Side-chain substitutions in a nanobody directed at a CHRD domain-containing protein

The starting design was a nanobody of 112 residues, modelled against a CHRD domain-containing protein from Betaproteobacteria. Residues are numbered sequentially along each chain, without an antibody numbering scheme. All structures and all statements about binding came from computation, and none from experiment.

Target sequence: MKTTAVLSAALLALAGCATVQDKMPDWMPGSGAIKVSLTGAEEVPPVNTQASGSGSFRVGSDGTISGSVTTKGVQGTMAHIHQGAKGANGPVIVPLAQSGDTYSVPAGRKLTEAQMQALKAGNLYVNVHSDRYKGGEVRAQLTP

Starting nanobody sequence: EVQLVESGGGLVQAGGSLRLSCVASGIISSDALLAWYRQPPGNERDWVATILGGFTEYADSVKGRFTVSRDNAKNTLYLQMNSLEPEDTATYYCWDNDRQIWGQGTLVTVSS

Here is the predicted structure of the unmutated complex.
Amino acid sequence: MKTTAVLSAALLALAGCATVQDKMPDWMPGSGAIKVSLTGAEEVPPVNTQASGSGSFRVGSDGTISGSVTTKGVQGTMAHIHQGAKGANGPVIVPLAQSGDTYSVPAGRKLTEAQMQALKAGNLYVNVHSDRYKGGEVRAQLTP
Amino acid sequence: EVQLVESGGGLVQAGGSLRLSCVASGIISSDALLAWYRQPPGNERDWVATILGGFTEYADSVKGRFTVSRDNAKNTLYLQMNSLEPEDTATYYCWDNDRQIWGQGTLVTVSS
């Protein structure tokens, strides 16, 4: 781990590689951000909708999770992170807090070790529910 | 430390009903995310149902037959199981997601 104090210039008070990842912009490769694009086609069963969503999440080595999604064209009633493989439905594991069309992870949420293994395997998803589609209108897997 | 204890399992004929209970030894927040899982013999633990406040959600295999509910005054989570099928045979576990704890399980056997 020789690097760098340079990264302290990126920006100071260096504590380790995890700190550097937490400071990187979401668009930068290697940032640790998990980007999602939510569509109806990803729902199970698939939903025929013009609605969409996008956002990002971060999961720290201790399981702390943060992030949000924003939707367009959904009359959303709630949103969650679920555990389930692509093509399957599964339980809510993180309820998201709604503010308008944005759904955010509440502060202080942590994944269990098993849920972090599910994330690593591509077996977490986010979706947004509506009155018309109570099981979810738009969905994306969280792919780290 | 809060503990979860399931009860109400047993042997039942197909088409029958059972109600499972999961009693917590301490107070469970009214907005806690609680769930039922089941482990069929020789298989992994599968999700059955979730309750989060007024929101409930069910695995496809049990929709319309099972109902999850809670009594906050009694710190108890329930699973009403109707129209039971042999495929419902499993050890049933309750799960508190906020505390990340499991109960010990209660066996349900559905005979044909």

The nanobody sat on a largely nonpolar patch of strand and loop. Leu33 in CDR1 lay against the target's Val92, Ile93 and Pro95, and framework Trp47 covered the target's Gly90 and Pro91. From CDR2, Leu52 reached the target's Pro95, and Phe55 its Met78, His80 and Val92. In CDR3, Trp95 and Gln100 rested on the target's Thr112, while Asn97 hydrogen-bonded to the target's Ile93 backbone and to its Gln115. Each new design was compared with the best so far, called the working design.

The first design put isoleucine in place of Leu52 and tyrosine in place of Phe55, and it came out ahead in the prediction. Ile52 kept the contact with the target's Pro95 and added Val92, while Tyr55 stayed on the target's Met78 and His80 but left Val92. The binder's Asn97 lost its bond to the target's Gln115. Branched isoleucine may have fitted the nonpolar surface more closely, although neither substitution was isolated. Both were carried forward.

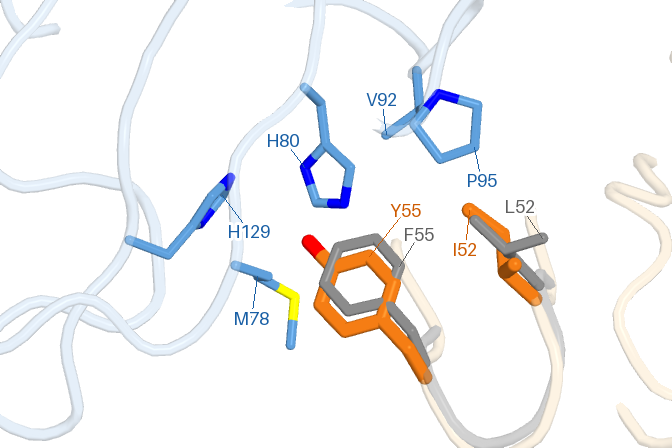
Ile52 and Tyr55 with the target's Met78, His80, Val92 and Pro95, with old side chains gray, new ones orange and target residues blue. These views use one predicted model apiece and draw its polar contacts as dashes; only those that persist from model to model count as bonds in the text.

Arginine in place of Gly54 in CDR2, with leucine in place of Tyr55, was predicted to be strongly deleterious. The model found no reliable placement for this nanobody. Gly54 had made no consistent contact, but glycine permits turns that other residues resist, and leucine lacked the flat ring that had lain on the target's Met78 and His80. Either change could have been responsible.

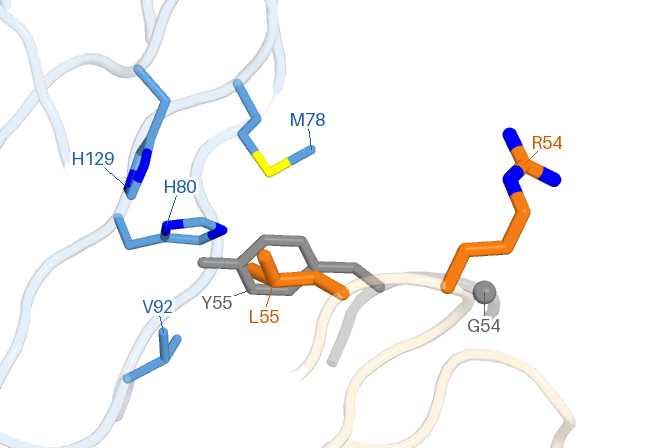
Arg54 and Leu55 with the target's Met78, His80, Val92 and His129.

With valine in place of Thr50 in CDR2 and glutamate in place of Gln100, the nanobody was far less likely to bind, by the model. Its position on the target became uncertain. Thr50 had only grazed the target's Pro91, whereas Gln100 had met the target's Thr112 and hydrogen-bonded to its Lys110 backbone. Glutamate cannot donate a hydrogen bond as glutamine can, which offered one possible explanation.

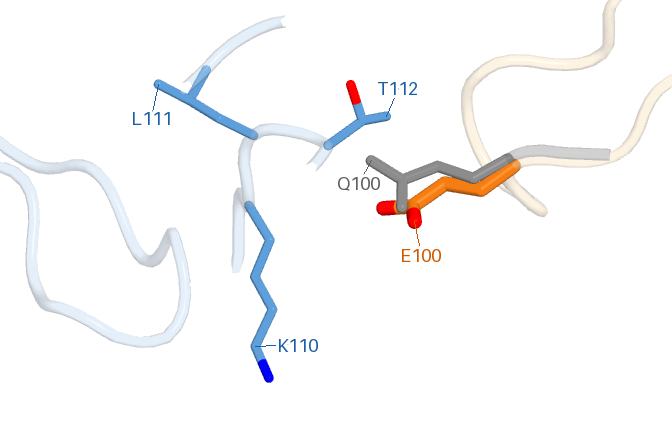
Glu100, overlaid on the earlier pose, beside the target's Lys110, Leu111 and Thr112.

Valine in place of Tyr55, together with arginine in place of Asn97, fell far behind in the prediction. No dependable complex emerged. Valine was probably too short to span the target's Met78 and His80, and arginine put a long, charged chain where a small amide had bonded to the target's Ile93 backbone.

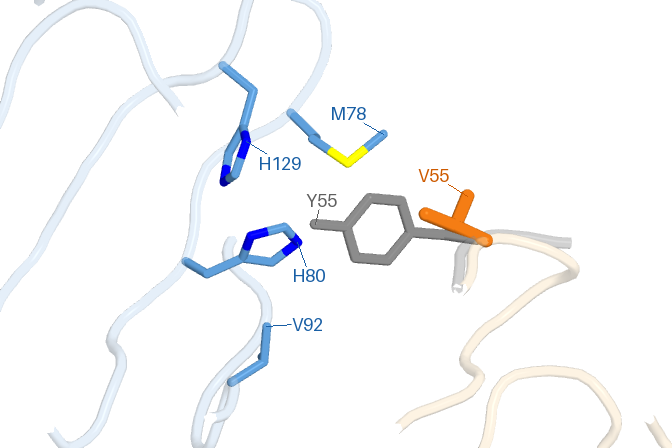
Val55, overlaid on the earlier pose, near the target's Met78, His80, Val92 and His129.

Isoleucine in place of Asn97, on its own, was inferior by the score. The bond to the target's Ile93 backbone gave way to nonpolar contact with its Val92 and Pro95, and the nanobody shifted. Ile52 moved from the target's Val92 to Met78, Tyr55 from Met78 toward Lys134 and Gly135, and Leu33 away from the target's Ile93. The new packing apparently did not repay what was lost.

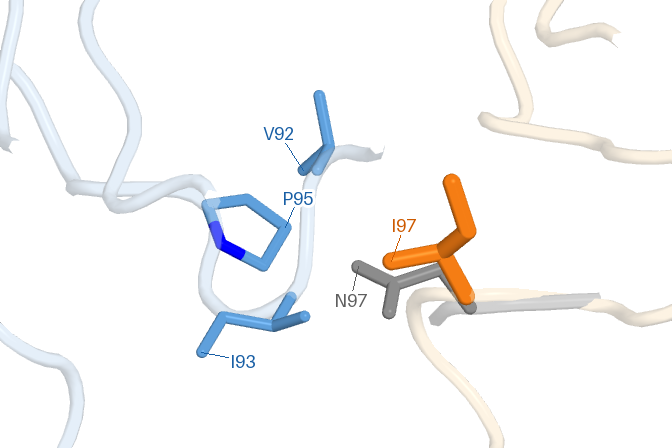
Ile97 with the target's Val92, Ile93 and Pro95, the old binder overlaid on the new pose.

The next design carried glutamine in place of Asn97 and lysine in place of Gln100, and it was less likely to bind, by the model. The longer Gln97 left the target's Ile93 backbone to bond with its Lys110 backbone and Gln115. Lys100 lay along the target's Lys110 and Thr112 and bonded to its Leu111 backbone. The binder's Glu57 also gained a bond to the target's Val92 backbone, but Leu33 lost the target's Pro95. Added polar contacts seemed a poor exchange for those on the central patch.

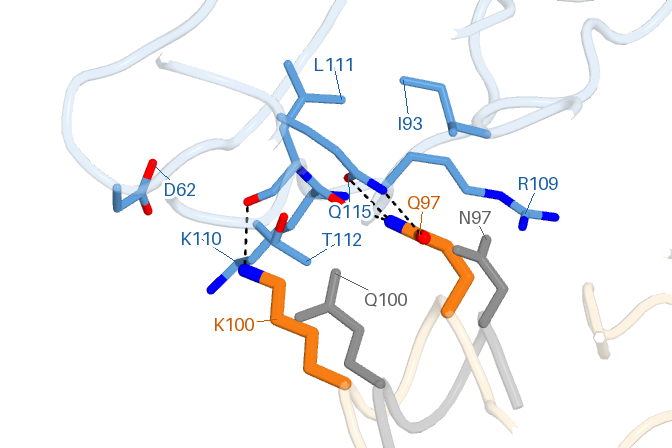
Gln97 and Lys100 with the target's Ile93, Lys110, Leu111, Thr112 and Gln115.

Histidine in place of Ile52 and glutamate in place of Tyr55 made a design that was much inferior by the score. His52 left the target's Val92 and Pro95 for Met78 and His80, hydrogen-bonding to the latter, while Glu55 met the target's Met78 and Lys134 and bonded to His129. As the nanobody moved, Leu33 and Asn97 lost the target's Ile93, and Trp95 lost its Thr112. The polar pair may have drawn CDR2 toward new partners at the other loops' expense.

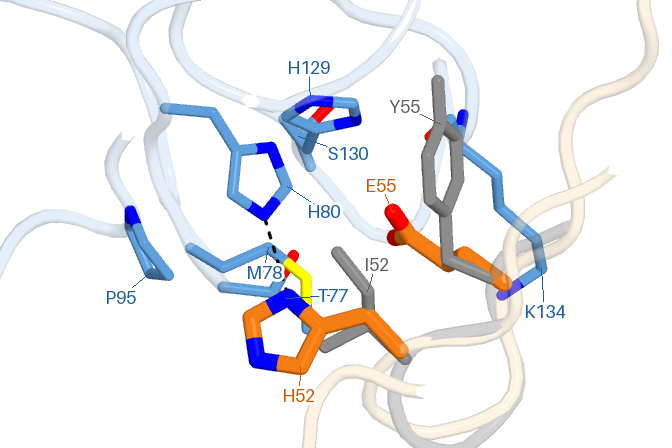
His52 and Glu55 with the target's Met78, His80, His129 and Lys134, the old binder overlaid on the new pose.

Phenylalanine in place of Leu33 and tryptophan in place of Tyr55 were together predicted to be highly deleterious. The model could not settle on an arrangement. Both residues remained hydrophobic but grew, so crowding was a plausible cause, whether over the target's Val92, Ile93 and Pro95 or at its Met78 and His80.

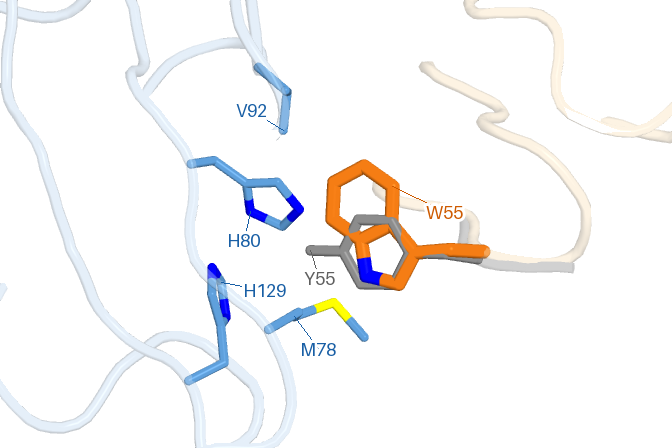
Trp55, overlaid on the earlier pose, near the target's Met78, His80, Val92 and His129.

Isoleucine in place of Leu33, with no other change, was predicted to be beneficial. The side chain kept the target's Val92 and Ile93 and exchanged Pro95 for Val94. Asn97 regained its bond to the target's Gln115, although Ile52 lost the target's Val92. Since the two isomers are equal in size, branching nearer the backbone presumably suited this stretch better. Ile33 joined Ile52 and Tyr55 in the working design.

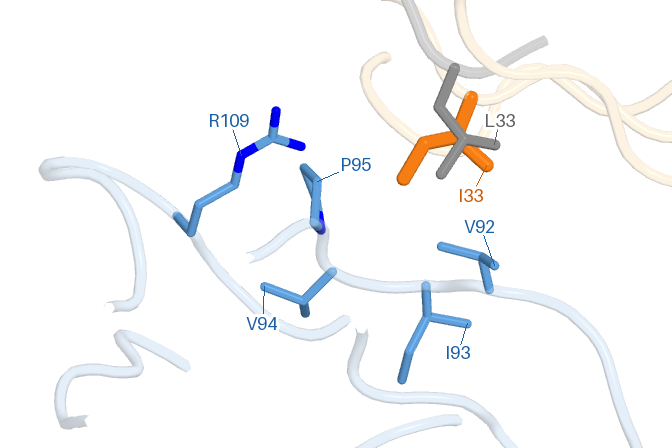
Ile33 with the target's Val92, Ile93, Val94 and Pro95.

Lysine in place of Ile52 left the nanobody much less likely to bind, by the model. No credible pose was obtained. Ile52 had rested on the target's Pro95, whose ring offers nothing to pair with a charge, so this single substitution suggested that the position needed a nonpolar residue.

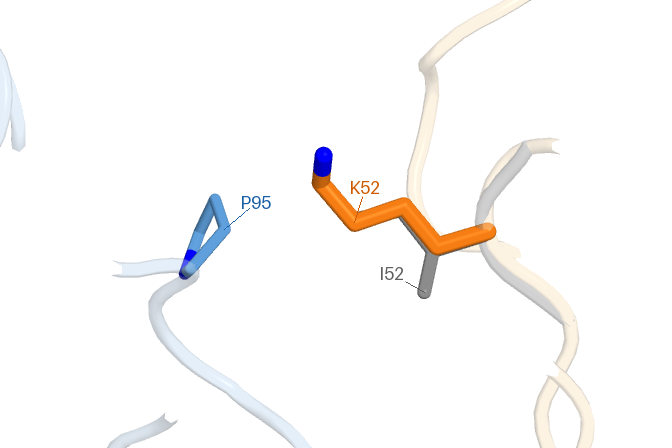
Lys52, overlaid on the earlier pose, beside the target's Pro95.

Alanine in place of Tyr55, combined with serine in place of Asp98 in CDR3, came out well behind in the prediction. In the working design, Tyr55 covered the target's Met78, His80, Val92 and His129, whereas alanine only brushed Met78 and Lys134. Serine gave up the salt bridge from Asp98 to the target's Arg109. The nanobody shifted, Ile52 reaching the target's Met78 while contacts with its Ile93 and Thr112 were lost. The costs of the missing ring and the missing charge could not be separated.

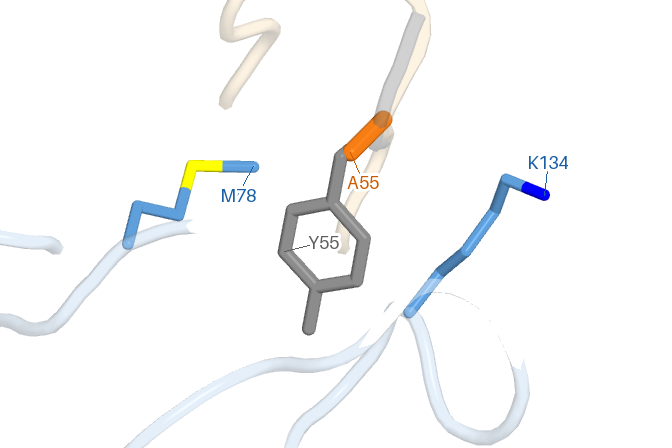
Ala55 with the target's Met78 and Lys134, the old binder overlaid on the new pose.

Restoring leucine in place of Ile33 and phenylalanine in place of Tyr55 was markedly inferior by the score. Leu33 returned from the target's Val94 to Pro95, and Phe55 kept the target's Met78, His80 and His129 but not Val92. Asn97 lost the target's Gln115, and Gln100 its Thr112. Undoing the earlier gain at position 33 probably contributed, but these modest contact changes did not explain so large a drop.

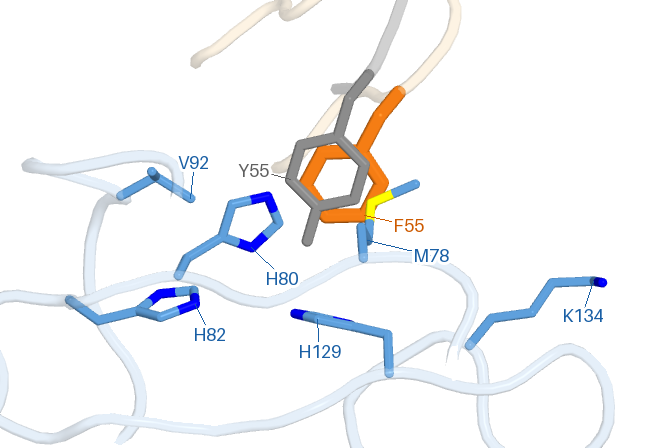
Phe55 with the target's Met78, His80, Val92 and His129.

Glycine in place of Asn97 was predicted to be severely deleterious. The bonds to the target's Ile93 backbone and Gln115 vanished, leaving only a glancing contact with its Arg109. Ile52 gained the target's His80 and Val92, but Ile33 lost the target's Ile93, and Trp95 and Gln100 both left its Thr112. A side chain at position 97 appeared to help anchor CDR3.

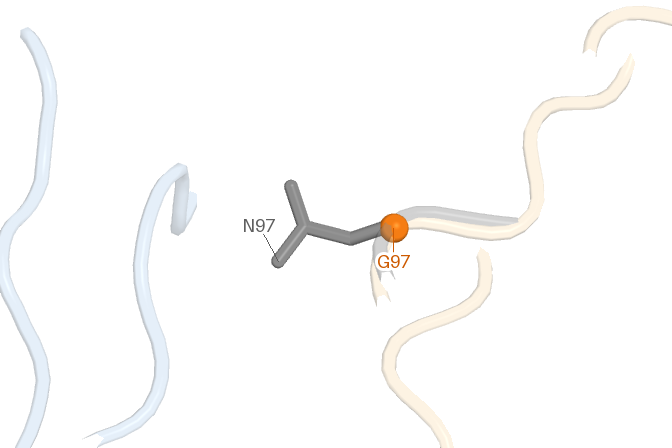
Gly97, with the old binder overlaid on the new pose and no target residue near enough to be drawn.

Asparagine in place of Ile33, with lysine in place of Gln100, came out behind in the prediction. Asn33 touched the target's Val92 and bonded to its backbone but no longer reached Ile93 or Val94. Lys100 stayed on the target's Thr112, and Thr50 gained its Val92, while Asp98 lost the salt bridge to its Arg109. The backbone bond may not have made up for the reduced hydrophobic cover.

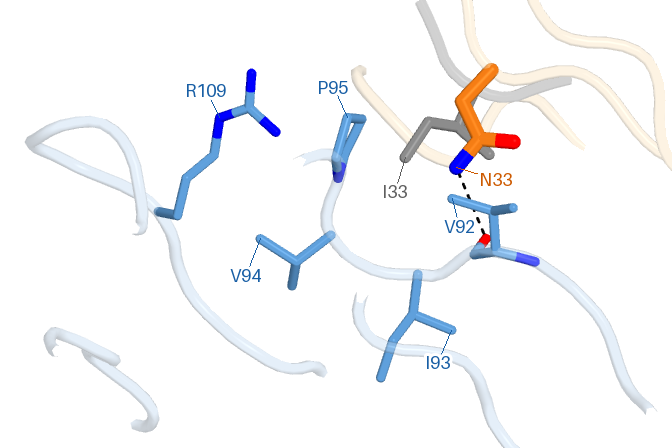
Asn33 with the target's Val92, Ile93, Val94 and Pro95.

Phenylalanine in place of Tyr55, paired with leucine in place of Asn97, was superior by the score. Leu97 traded hydrogen bonds for nonpolar contact with the target's Val92, Ile93 and Pro95. The nanobody shifted, so that Phe55 left the target's His80 and Val92 to lie against Met78, His129, Lys134 and Gly135, and Ile52 reached Met78. Ile33 lost the target's Ile93, and Trp95 and Gln100 left its Thr112. Leucine reached Ile93 where isoleucine had not, which may have made the shift worthwhile, though the gain belonged to the pair. Both substitutions entered the working design.

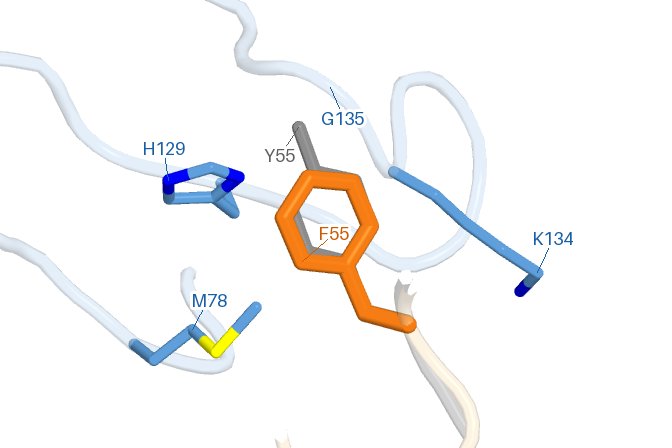
Phe55 with the target's Met78, His129, Lys134 and Gly135, the old binder overlaid on the new pose.

Tyrosine in place of Glu57 in CDR2 made the nanobody far less likely to bind, by the model. Glu57 had lain against the target's Asn89. Tyrosine instead met the target's His82 and Gly90, hydrogen-bonding to His82 and to the backbone of Gly90 and Val92. Phe55, however, lost the target's Met78 and His129, suggesting that the new ring had disturbed a more valuable neighbour.

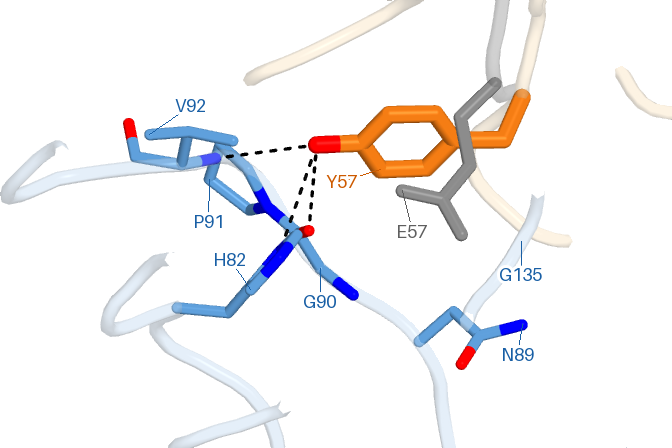
Tyr57 with the target's His82, Asn89, Gly90 and Val92.

Serine in place of Glu57 and isoleucine in place of Leu97 trailed far behind in the prediction. Ser57 made no lasting contact, and Ile97 kept the target's Val92 and Pro95 but missed Ile93. Phe55 again lost the target's Met78 and His129. That loss accompanied both replacements of Glu57, hinting that glutamate helped to position CDR2.

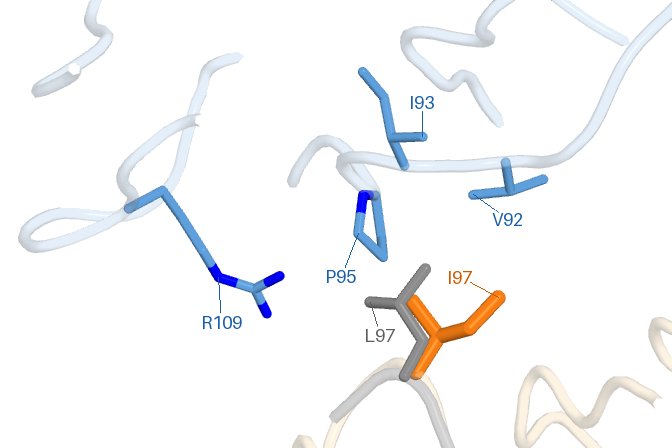
Ile97 with the target's Val92, Ile93 and Pro95.

Lysine in place of Leu97, with glutamine in place of Asp98, was predicted to be strongly deleterious. The model gave no trustworthy placement. Asp98 had only skimmed the target's Pro95 and Arg109, so the likelier cause was a positive charge where leucine had covered the target's Val92, Ile93 and Pro95.

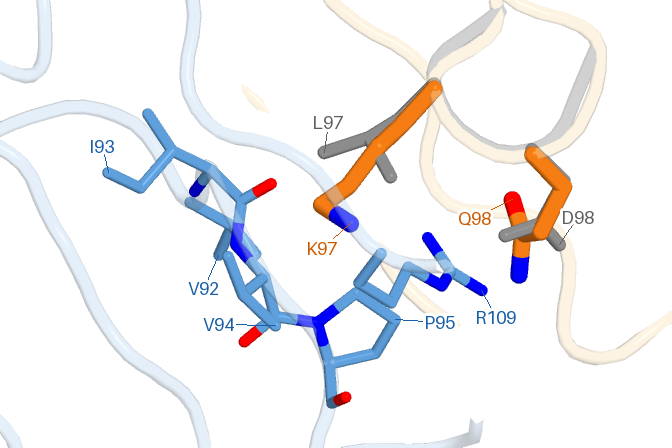
Lys97 and Gln98, overlaid on the earlier pose, near the target's Val92, Ile93, Pro95 and Arg109.

The best design overall was therefore the one combining Ile33, Ile52 and Leu97 with the original Phe55. It came out far ahead of the starting design in the prediction, and its interface was modelled with confidence.

Final nanobody sequence: EVQLVESGGGLVQAGGSLRLSCVASGIISSDAILAWYRQPPGNERDWVATIIGGFTEYADSVKGRFTVSRDNAKNTLYLQMNSLEPEDTATYYCWDLDRQIWGQGTLVTVSS

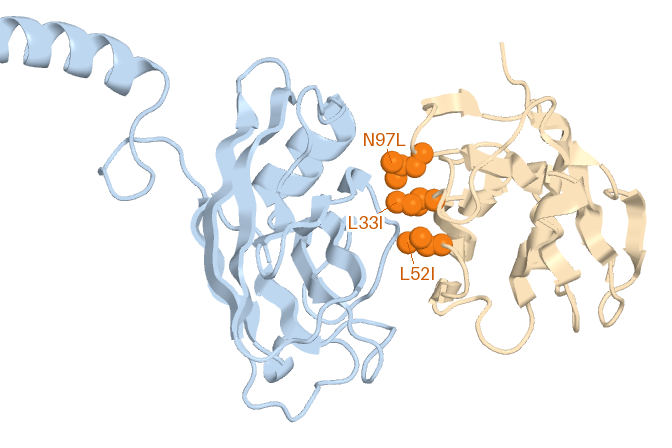
The final complex, with the target pale blue, the binder pale orange and side chains that differ from the start as orange spheres.

Taken together, the predictions favored medium-sized aliphatic side chains over the target's Val92, Ile93 and Pro95, specifically isoleucine at binder position 33 and leucine at 97. At the target's Met78 they favored isoleucine at binder position 52 and an aromatic ring at 55, with phenylalanine extending to the target's His129, Lys134 and Gly135 when Leu97 was present. The binder's Trp47, which was never varied, covered the target's Gly90 and Pro91, and Glu57 was best left beside its Asn89. The predictions disfavored designs with charged or polar residues at 33, 52 or 55, larger rings at 33 and 55 together, a small or aliphatic residue at 55, or glycine or a positive charge at 97, although many of these were tested only in pairs. New hydrogen bonds did not improve the prediction when they came at the cost of nonpolar packing.